Engineer: The target is a response regulator from Alphaproteobacteria, possibly just one domain of it: MEQPTVLVVERDILVRQPLAQYLRDCGYQVLEAIDADEARQALSERGGQIAVTLIDVKGVPSEHGFALANWIRSGHPGIKVLLGGTIAKVMQLAGDLCNEGPDGHLDYRTVLDHIRRLLAGREEGSTR

The starting design is a 63-residue minibinder: PSPREFRRLLARVERLFPEVMARTRNAEDREAARQVMEYARETDDPDDLEIAIEFLEELLRAA

This is the structural model for those sequences.
Amino acid sequence: MEQPTVLVVERDILVRQPLAQYLRDCGYQVLEAIDADEARQALSERGGQIAVTLIDVKGVPSEHGFALANWIRSGHPGIKVLLGGTIAKVMQLAGDLCNEGPDGHLDYRTVLDHIRRLLAGREEGSTR
Amino acid sequence: PSPREFRRLLARVERLFPEVMARTRNAEDREAARQVMEYARETDDPDDLEIAIEFLEELLRAA
């Protein structure tokens, strides 16, 4: 059986890379988008392969996340849309997907802690 | 999530929306608020309603 595909919409690479890898470790194929425009393009080109779109709506273009969610519901009603407003919620949603997925039960909290350390290190590094 | 908690969150979104539309003059922000309301009325996840509330409150602070 082909592995289901998750589209991850997340602009911050320090969040996006570990999140995408976590989902891949859970047995998903993962497409990555940094904003709604990239997400719409991926859905238009490969929407038949995408089972779930996971959207982090927090950040500069957060208002576009809701518009993207509505657009998916209208044009791709078979695709599940999950919205997260915090990194913790995004990772919890990813954990729920992992538990439903082919190679489930990987603990998302270790990945969340790693992301938080990366973000903390970036803030300290940028002031140095 | 309890149906009572969900209804309370949705009611809060419904109360915030007309305040946002009355005070927000920027066309892009007004459209964003409409998109939030469209999603909020269709979701069954109370966490989505919490995100919607936060977003609408941010628009009010910016107005």

Where do they meet?

Analyst: Every structure and verdict here is a computed prediction, not a laboratory measurement. The binder uses its second and third helices. Its Gln35, Val36, Tyr39 and Ile51 gather around Phe66 on a target helix, and Tyr39 extends to the target's Asn70, Arg73 and strand residue Leu83. Binder Asp47 and Glu54 form salt bridges with target Lys89 and Lys58, respectively. Each candidate is compared with the template, meaning the best design so far.

Engineer: Val36, on binder helix 2, rests against target Phe66. What is the verdict on Val36Ala?

Analyst: Neutral; predicted binding is flat, and the template stays. Alanine still reaches Phe66, although binder Glu54 loses its salt bridge. Valine's extra methyl groups seem dispensable.

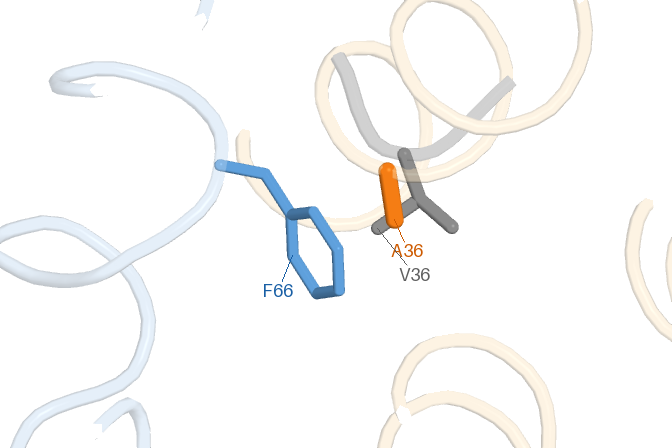
Val36Ala beside target Phe66, with the old side chain gray, the new one orange and target residues blue. Dashes in these pictures mark polar contacts in a single prediction; the text goes by what most predictions agree on, which may be fewer bonds.

Engineer: Ile51, on helix 3, touches target Phe66, Gly84 and Gly85. What is the expected outcome of Ile51Asn?

Analyst: Probably diminished binding, so it is dropped. No reliable pose emerges. A polar amide is presumably a poor substitute for hydrocarbon beside that aromatic ring.

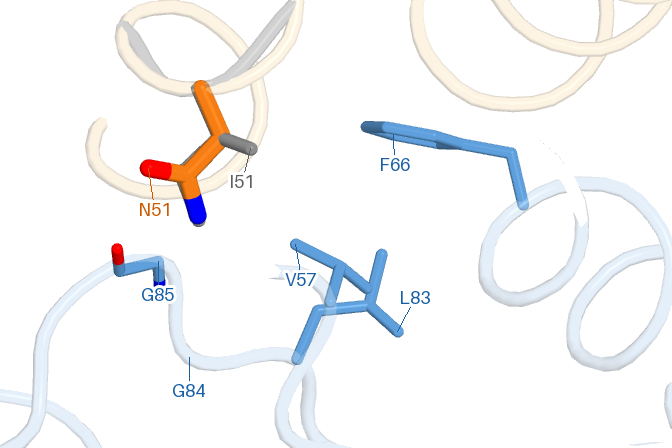
Ile51Asn laid onto the template's pose, near target Phe66, Gly84 and Gly85.

Engineer: Is Tyr39Gln/Asp47Ala/Phe55Ile likely to hurt? Tyr39 spans target Phe66, Ala69, Asn70, Arg73 and Leu83, Asp47 pairs with target Lys89, and Phe55 meets target Glu63.

Analyst: Yes, it is predicted to hurt badly. The binder cannot be placed with confidence. Losing tyrosine's broad ring is a plausible cause, but the three mutations are not separated.

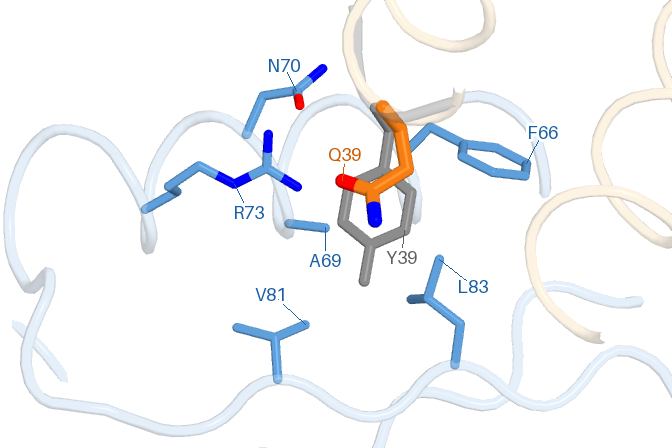
Tyr39Gln laid onto the template's pose, near target Phe66, Asn70, Arg73 and Leu83.

Engineer: Is binding enhanced by Glu28Lys/Ala32Ser/Glu38Gln/Ile51Val? Glu28 has no steady partner, Ala32 touches target Glu63, Glu38 touches target Asn70, and Ile51 lies against target Phe66 and the two glycines.

Analyst: Yes, predicted binding is enhanced, and this becomes the template. Lys28 reaches Glu63, Ser32 hydrogen-bonds to that residue's backbone, Gln38 stays on Asn70, and Val51 keeps only Phe66. Binder Tyr39 adds a backbone hydrogen bond with Asn70, Glu42 a salt bridge with target Arg73, and Phe55 a contact with Phe66, while Glu54's bridge disappears. Replacing an acid with a base near Glu63 may help, though no single mutation can take the credit.

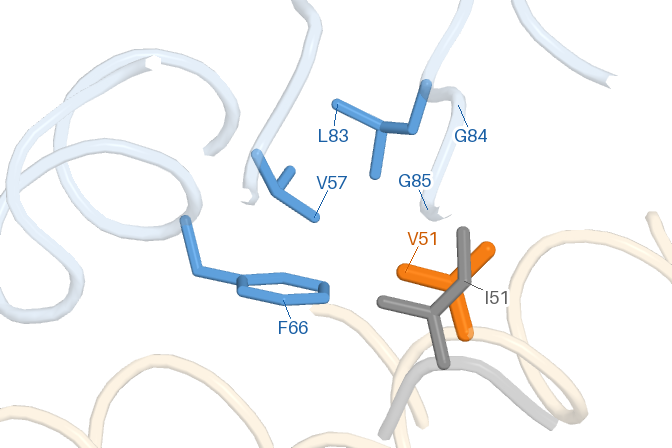
Ile51Val beside target Phe66, Leu83, Gly84 and Gly85.

Engineer: Gln35 lies against target Phe66 and Ala67 and hydrogen-bonds to target Asn70. Asp47 pairs with target Lys89, and Val51 touches Phe66. Is Gln35His/Asp47Met/Val51Ile predicted to bind more strongly?

Analyst: No, it is predicted to bind more weakly. His35 preserves glutamine's contacts and Ile51 regains the target glycines, but Met47 touches Lys89 without a charge pair. That lost bridge might contribute, though the contacts do not settle the cause.

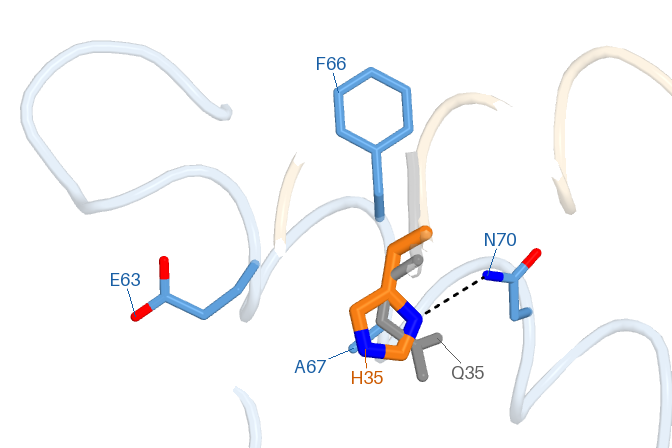
Gln35His beside target Glu63, Phe66, Ala67 and Asn70.

Engineer: What happens with Glu42Phe/Val51Ala/Phe55Tyr/Glu58Asp? Glu42 pairs with target Arg73, Val51 and Phe55 touch target Phe66, Phe55 also meets target Ser62, and binder Glu58 grazes target Lys58.

Analyst: Predicted binding goes down. Phe42 touches Arg73 without the bridge, Ala51 shifts to target Leu83, and Asp58 has no lasting contact. Tyr55 stays on Phe66, joined by binder Ala52. Thinner packing at 51 could be part of the cost.

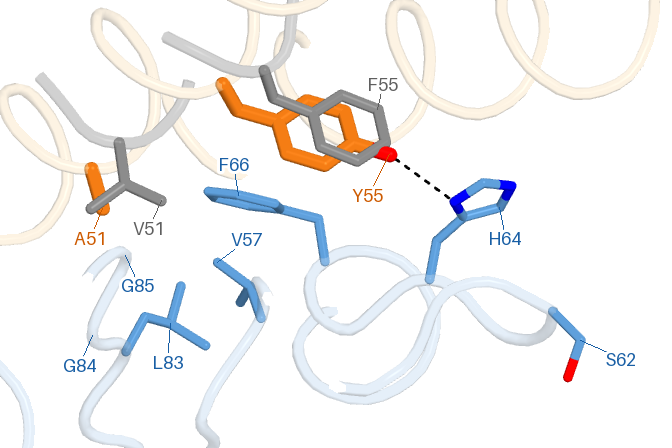
Phe55Tyr and Val51Ala near target Ser62, Phe66 and Leu83.

Engineer: What verdict goes to Gln35Thr/Val36Gln/Glu42Leu/Val51Thr? Gln35 and both valines surround target Phe66, while Glu42 pairs with target Arg73.

Analyst: Very unfavourable; predicted binding falls sharply, with no dependable pose. Making both valines polar may spoil the greasy surface around Phe66, although the other mutations could matter too.

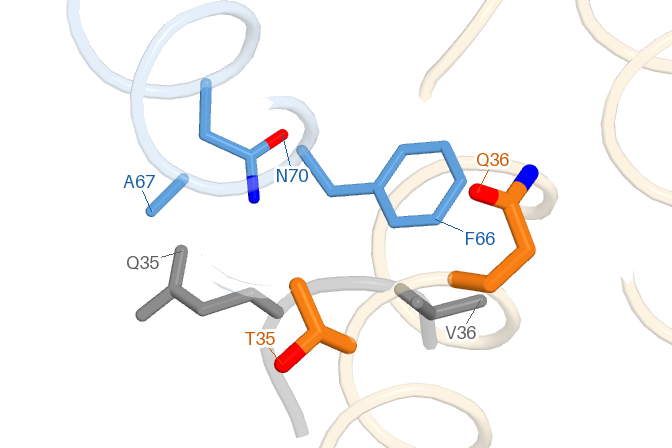
Gln35Thr and Val36Gln near target Phe66, Ala67 and Asn70.

Engineer: What is expected from Val51Asn alone, given valine's contact with target Phe66?

Analyst: Probably diminished binding in the prediction. Asn51 hydrogen-bonds to the backbone of target Leu83 and Gly85 but leaves Phe66. Those bonds apparently fail to repay the lost packing and the cost of stripping water from an amide. Asparagine now loses to both isoleucine and valine here.

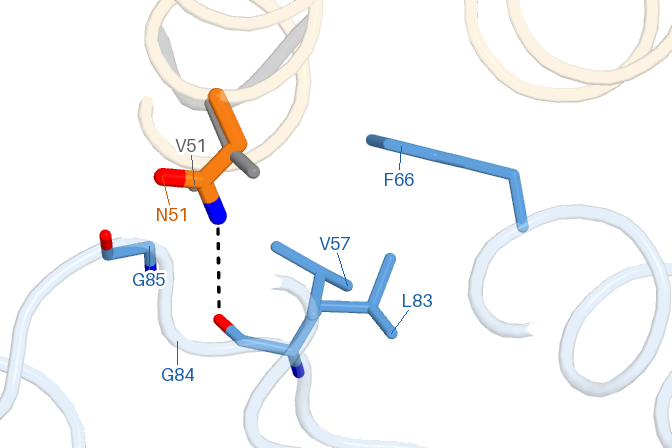
Val51Asn beside target Phe66, Leu83 and Gly85.

Engineer: Is Gln35Asp/Val36Ala/Ala52Ile likely to hurt? Gln35 contacts target Phe66, Ala67 and Asn70, Val36 rests on Phe66, and Ala52 only brushes that ring.

Analyst: No, it is predicted to help greatly, and this is the new template. Ile52 now sits against Phe66, as does Ala36, while binder Tyr39 leaves it. Asp35 keeps the packing and the backbone hydrogen bond with Asn70 but loses the other bond. Less bulk at 36 and more at 52 may cradle the ring better. Val36Ala alone is neutral in the starting design, so the gain probably involves the other mutations.

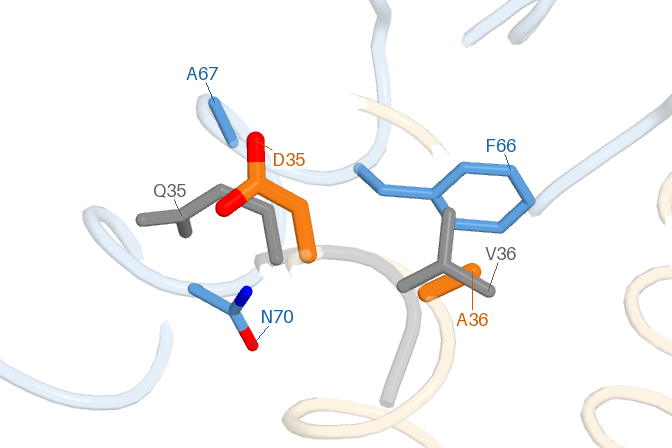
Gln35Asp and Val36Ala beside target Phe66, Ala67 and Asn70.

Engineer: In this template, Glu42 on helix 2 simply leans on target Arg73. Is binding enhanced by Glu42Gly?

Analyst: Yes, modelled binding is enhanced, and the template takes the glycine. Binder Gly42, Gln38 and Tyr39 all gain backbone hydrogen bonds with Arg73, while Tyr39 gives up its earlier bond to it. Removing the side chain probably lets arginine approach the helix's carbonyl oxygens, which suit its positively charged hydrogen-bond donors.

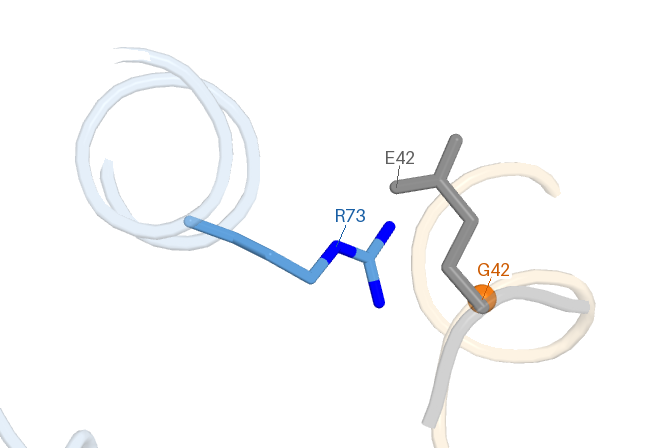
Glu42Gly beside target Arg73.

Engineer: Phe55, on helix 3, touches target Phe66. Is Phe55Glu predicted to bind more strongly?

Analyst: No, it appears comparable, so Phe55 stays. Glutamate still contacts Phe66, perhaps through its methylene groups, suggesting that this position does not require a ring.

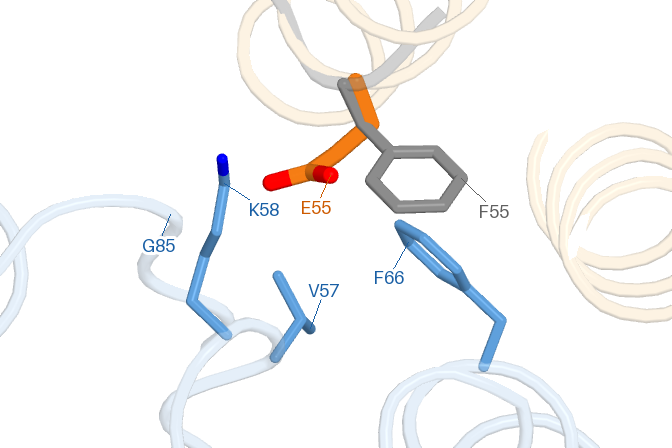
Phe55Glu near target Val57, Lys58, Phe66 and Gly85.

Engineer: What happens with Gln38Ser/Tyr39Leu/Phe55Val? Gln38 contacts target Asn70 and Arg73, Tyr39 covers those plus target Ala69 and Leu83, and Phe55 meets target Phe66.

Analyst: Predicted binding drops steeply. Ser38 hardly reaches Asn70, Leu39 touches only Phe66 and Arg73, and Val55 stays on Phe66. The backbone bonds to Arg73 vanish, including Gly42's, although binder Asp48 gains a salt bridge to it. The likely cost is losing that network together with tyrosine's reach.

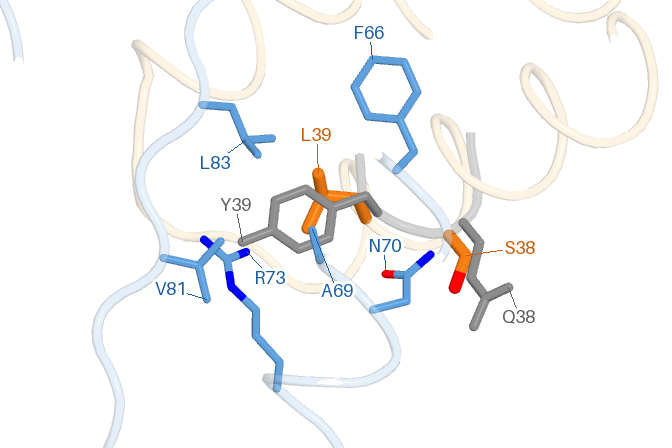
Tyr39Leu and Gln38Ser near target Phe66, Asn70, Arg73 and Leu83.

Engineer: What is the verdict on Asp29Gln/Tyr39Trp/Asp47Gly? Asp29 skims target Ser62, Tyr39 spans the target's helix and strand, and Asp47 pairs with target Lys89.

Analyst: Neutral; computed binding is about level, and the template is unchanged. Trp39 keeps tyrosine's contacts and adds target Val81, while Gln29 and Gly47 have no steady partners. Another large aromatic seems acceptable at 39. Either the Lys89 bridge matters little, or another change offsets its loss.

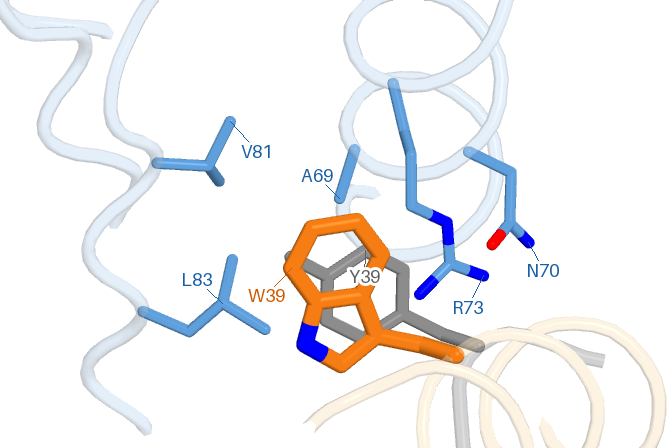
Tyr39Trp beside target Ala69, Asn70, Arg73, Val81 and Leu83.

Engineer: Gly42 bonds through its backbone to target Arg73, and Ile52 and Phe55 press on target Phe66. What is expected of Gly42Gln/Ile52Trp/Phe55Val?

Analyst: Greatly diminished binding is expected, and the placement is uncertain. Tryptophan may overcrowd Phe66 and glutamine may obstruct Arg73, but neither effect is isolated.

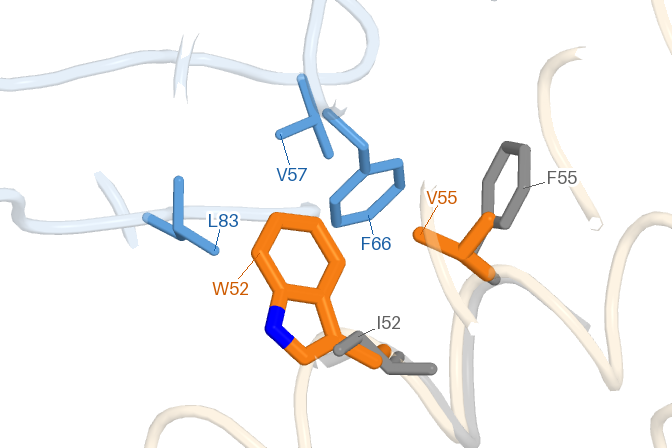
Ile52Trp and Phe55Val laid onto the template's pose, near target Val57, Phe66 and Leu83.

Engineer: Is Lys28Leu/Ala36Glu/Tyr39Ala/Phe55Gln likely to hurt? Lys28 touches target Glu63, Ala36 and Phe55 flank target Phe66, and Tyr39 covers target Ala69, Asn70, Arg73 and Leu83.

Analyst: Yes, the predicted damage is severe, with no convincing complex. Removing the ring at 39 and putting a charge at 36, against Phe66, are both plausible causes.

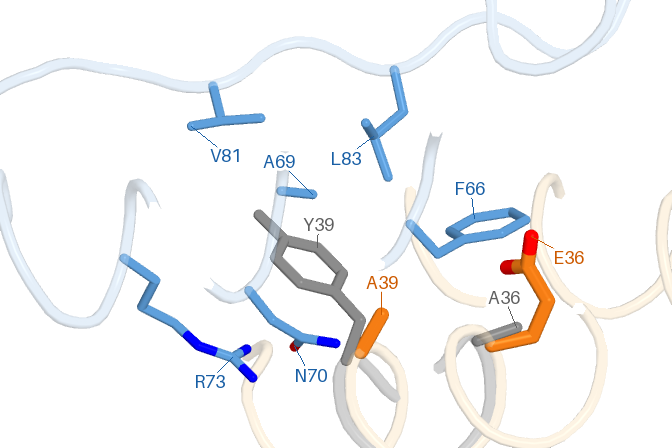
Tyr39Ala and Ala36Glu laid onto the template's pose, near target Phe66, Asn70, Arg73 and Leu83.

Engineer: Is binding enhanced by Ala36Pro/Tyr39Asn/Val51Ile/Glu58Met? Ala36 and Tyr39 sit as just described. In this template, Val51 touches target Leu83 and Gly84, and binder Glu58 forms a salt bridge with target Lys58.

Analyst: No, predicted binding is much diminished. Without a trustworthy pose, the reasons are guesses: proline may distort helix 2, asparagine covers less surface than tyrosine, and methionine cannot form the salt bridge.

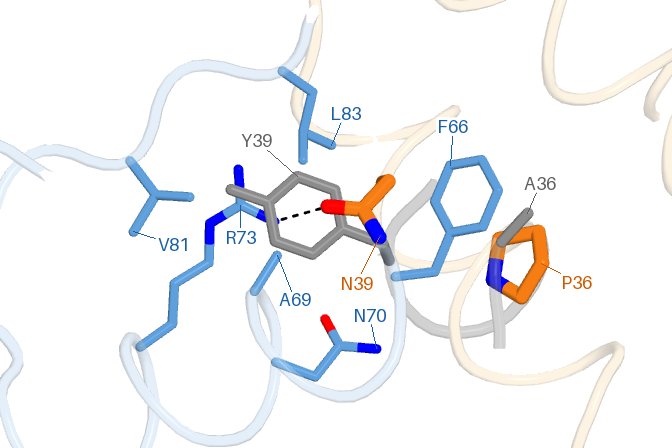
Tyr39Asn and Ala36Pro near target Phe66, Asn70, Arg73 and Leu83.

Engineer: Is Ser32Ile/Gln38Glu/Tyr39Phe/Val51Gly predicted to bind more strongly? Ser32 now hydrogen-bonds to target Ser62's backbone, Gln38 and Tyr39 engage target Asn70 and Arg73, and Val51 meets target Leu83 and Gly84.

Analyst: No, it is predicted to bind far more weakly. Ile32 trades the hydrogen bond for contact with target His64 and Phe66, Glu38 loses the bond to Arg73, and Gly51 makes no stable contact. Phe39 keeps tyrosine's packing but loses the backbone bond with Asn70. These losses probably add up, so the missing hydroxyl cannot be singled out.

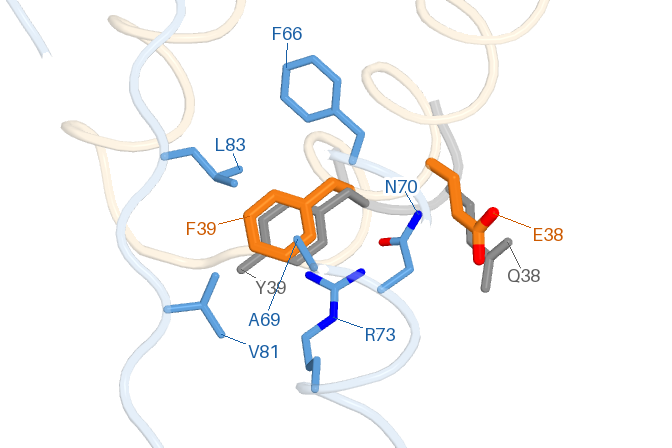
Tyr39Phe and Gln38Glu near target Ala69, Asn70, Arg73 and Leu83.

Engineer: Which design comes out best overall?

Analyst: The template carrying Glu28Lys/Ala32Ser/Gln35Asp/Val36Ala/Glu38Gln/Glu42Gly/Ile51Val/Ala52Ile. It has a confidently modelled interface and is predicted to bind far better than the start. Its sequence is: PSPREFRRLLARVERLFPEVMARTRNAKDRESARDAMQYARGTDDPDDLEVIIEFLEELLRAA

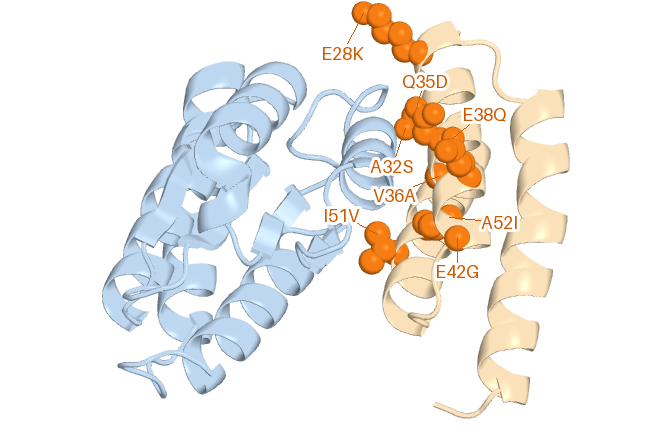
The whole final complex, with the target pale blue, the binder pale orange and side chains that differ from the start as orange spheres.

Engineer: What does this target want from a binder?

Analyst: The predictions favour a fitted, nonpolar cradle for target Phe66, with small Ala36 and larger Ile52 in the best design and Asp35 alongside. Position 55 is more forgiving, accepting phenylalanine or glutamate. At 51, they favour a modest hydrophobe such as valine, near target Leu83. At 39, they favour a large aromatic, tyrosine or tryptophan, spanning the target's helix and strand. Glycine at 42 appears to open the binder's backbone to target Arg73.

Around that core, the best design places Lys28 and Ser32 by the target's Ser62 and Glu63 loop, Gln38 on target Asn70, and acids at 47 and 58 opposite the target's lysines, though their separate contributions are unresolved.

The clearest thing to avoid is asparagine at 51. With less certainty, because the mutations come in groups, the predictions also disfavour a nonaromatic residue at 39, glutamine, glutamate or proline at 36, a very small residue at 51, and tryptophan at 52.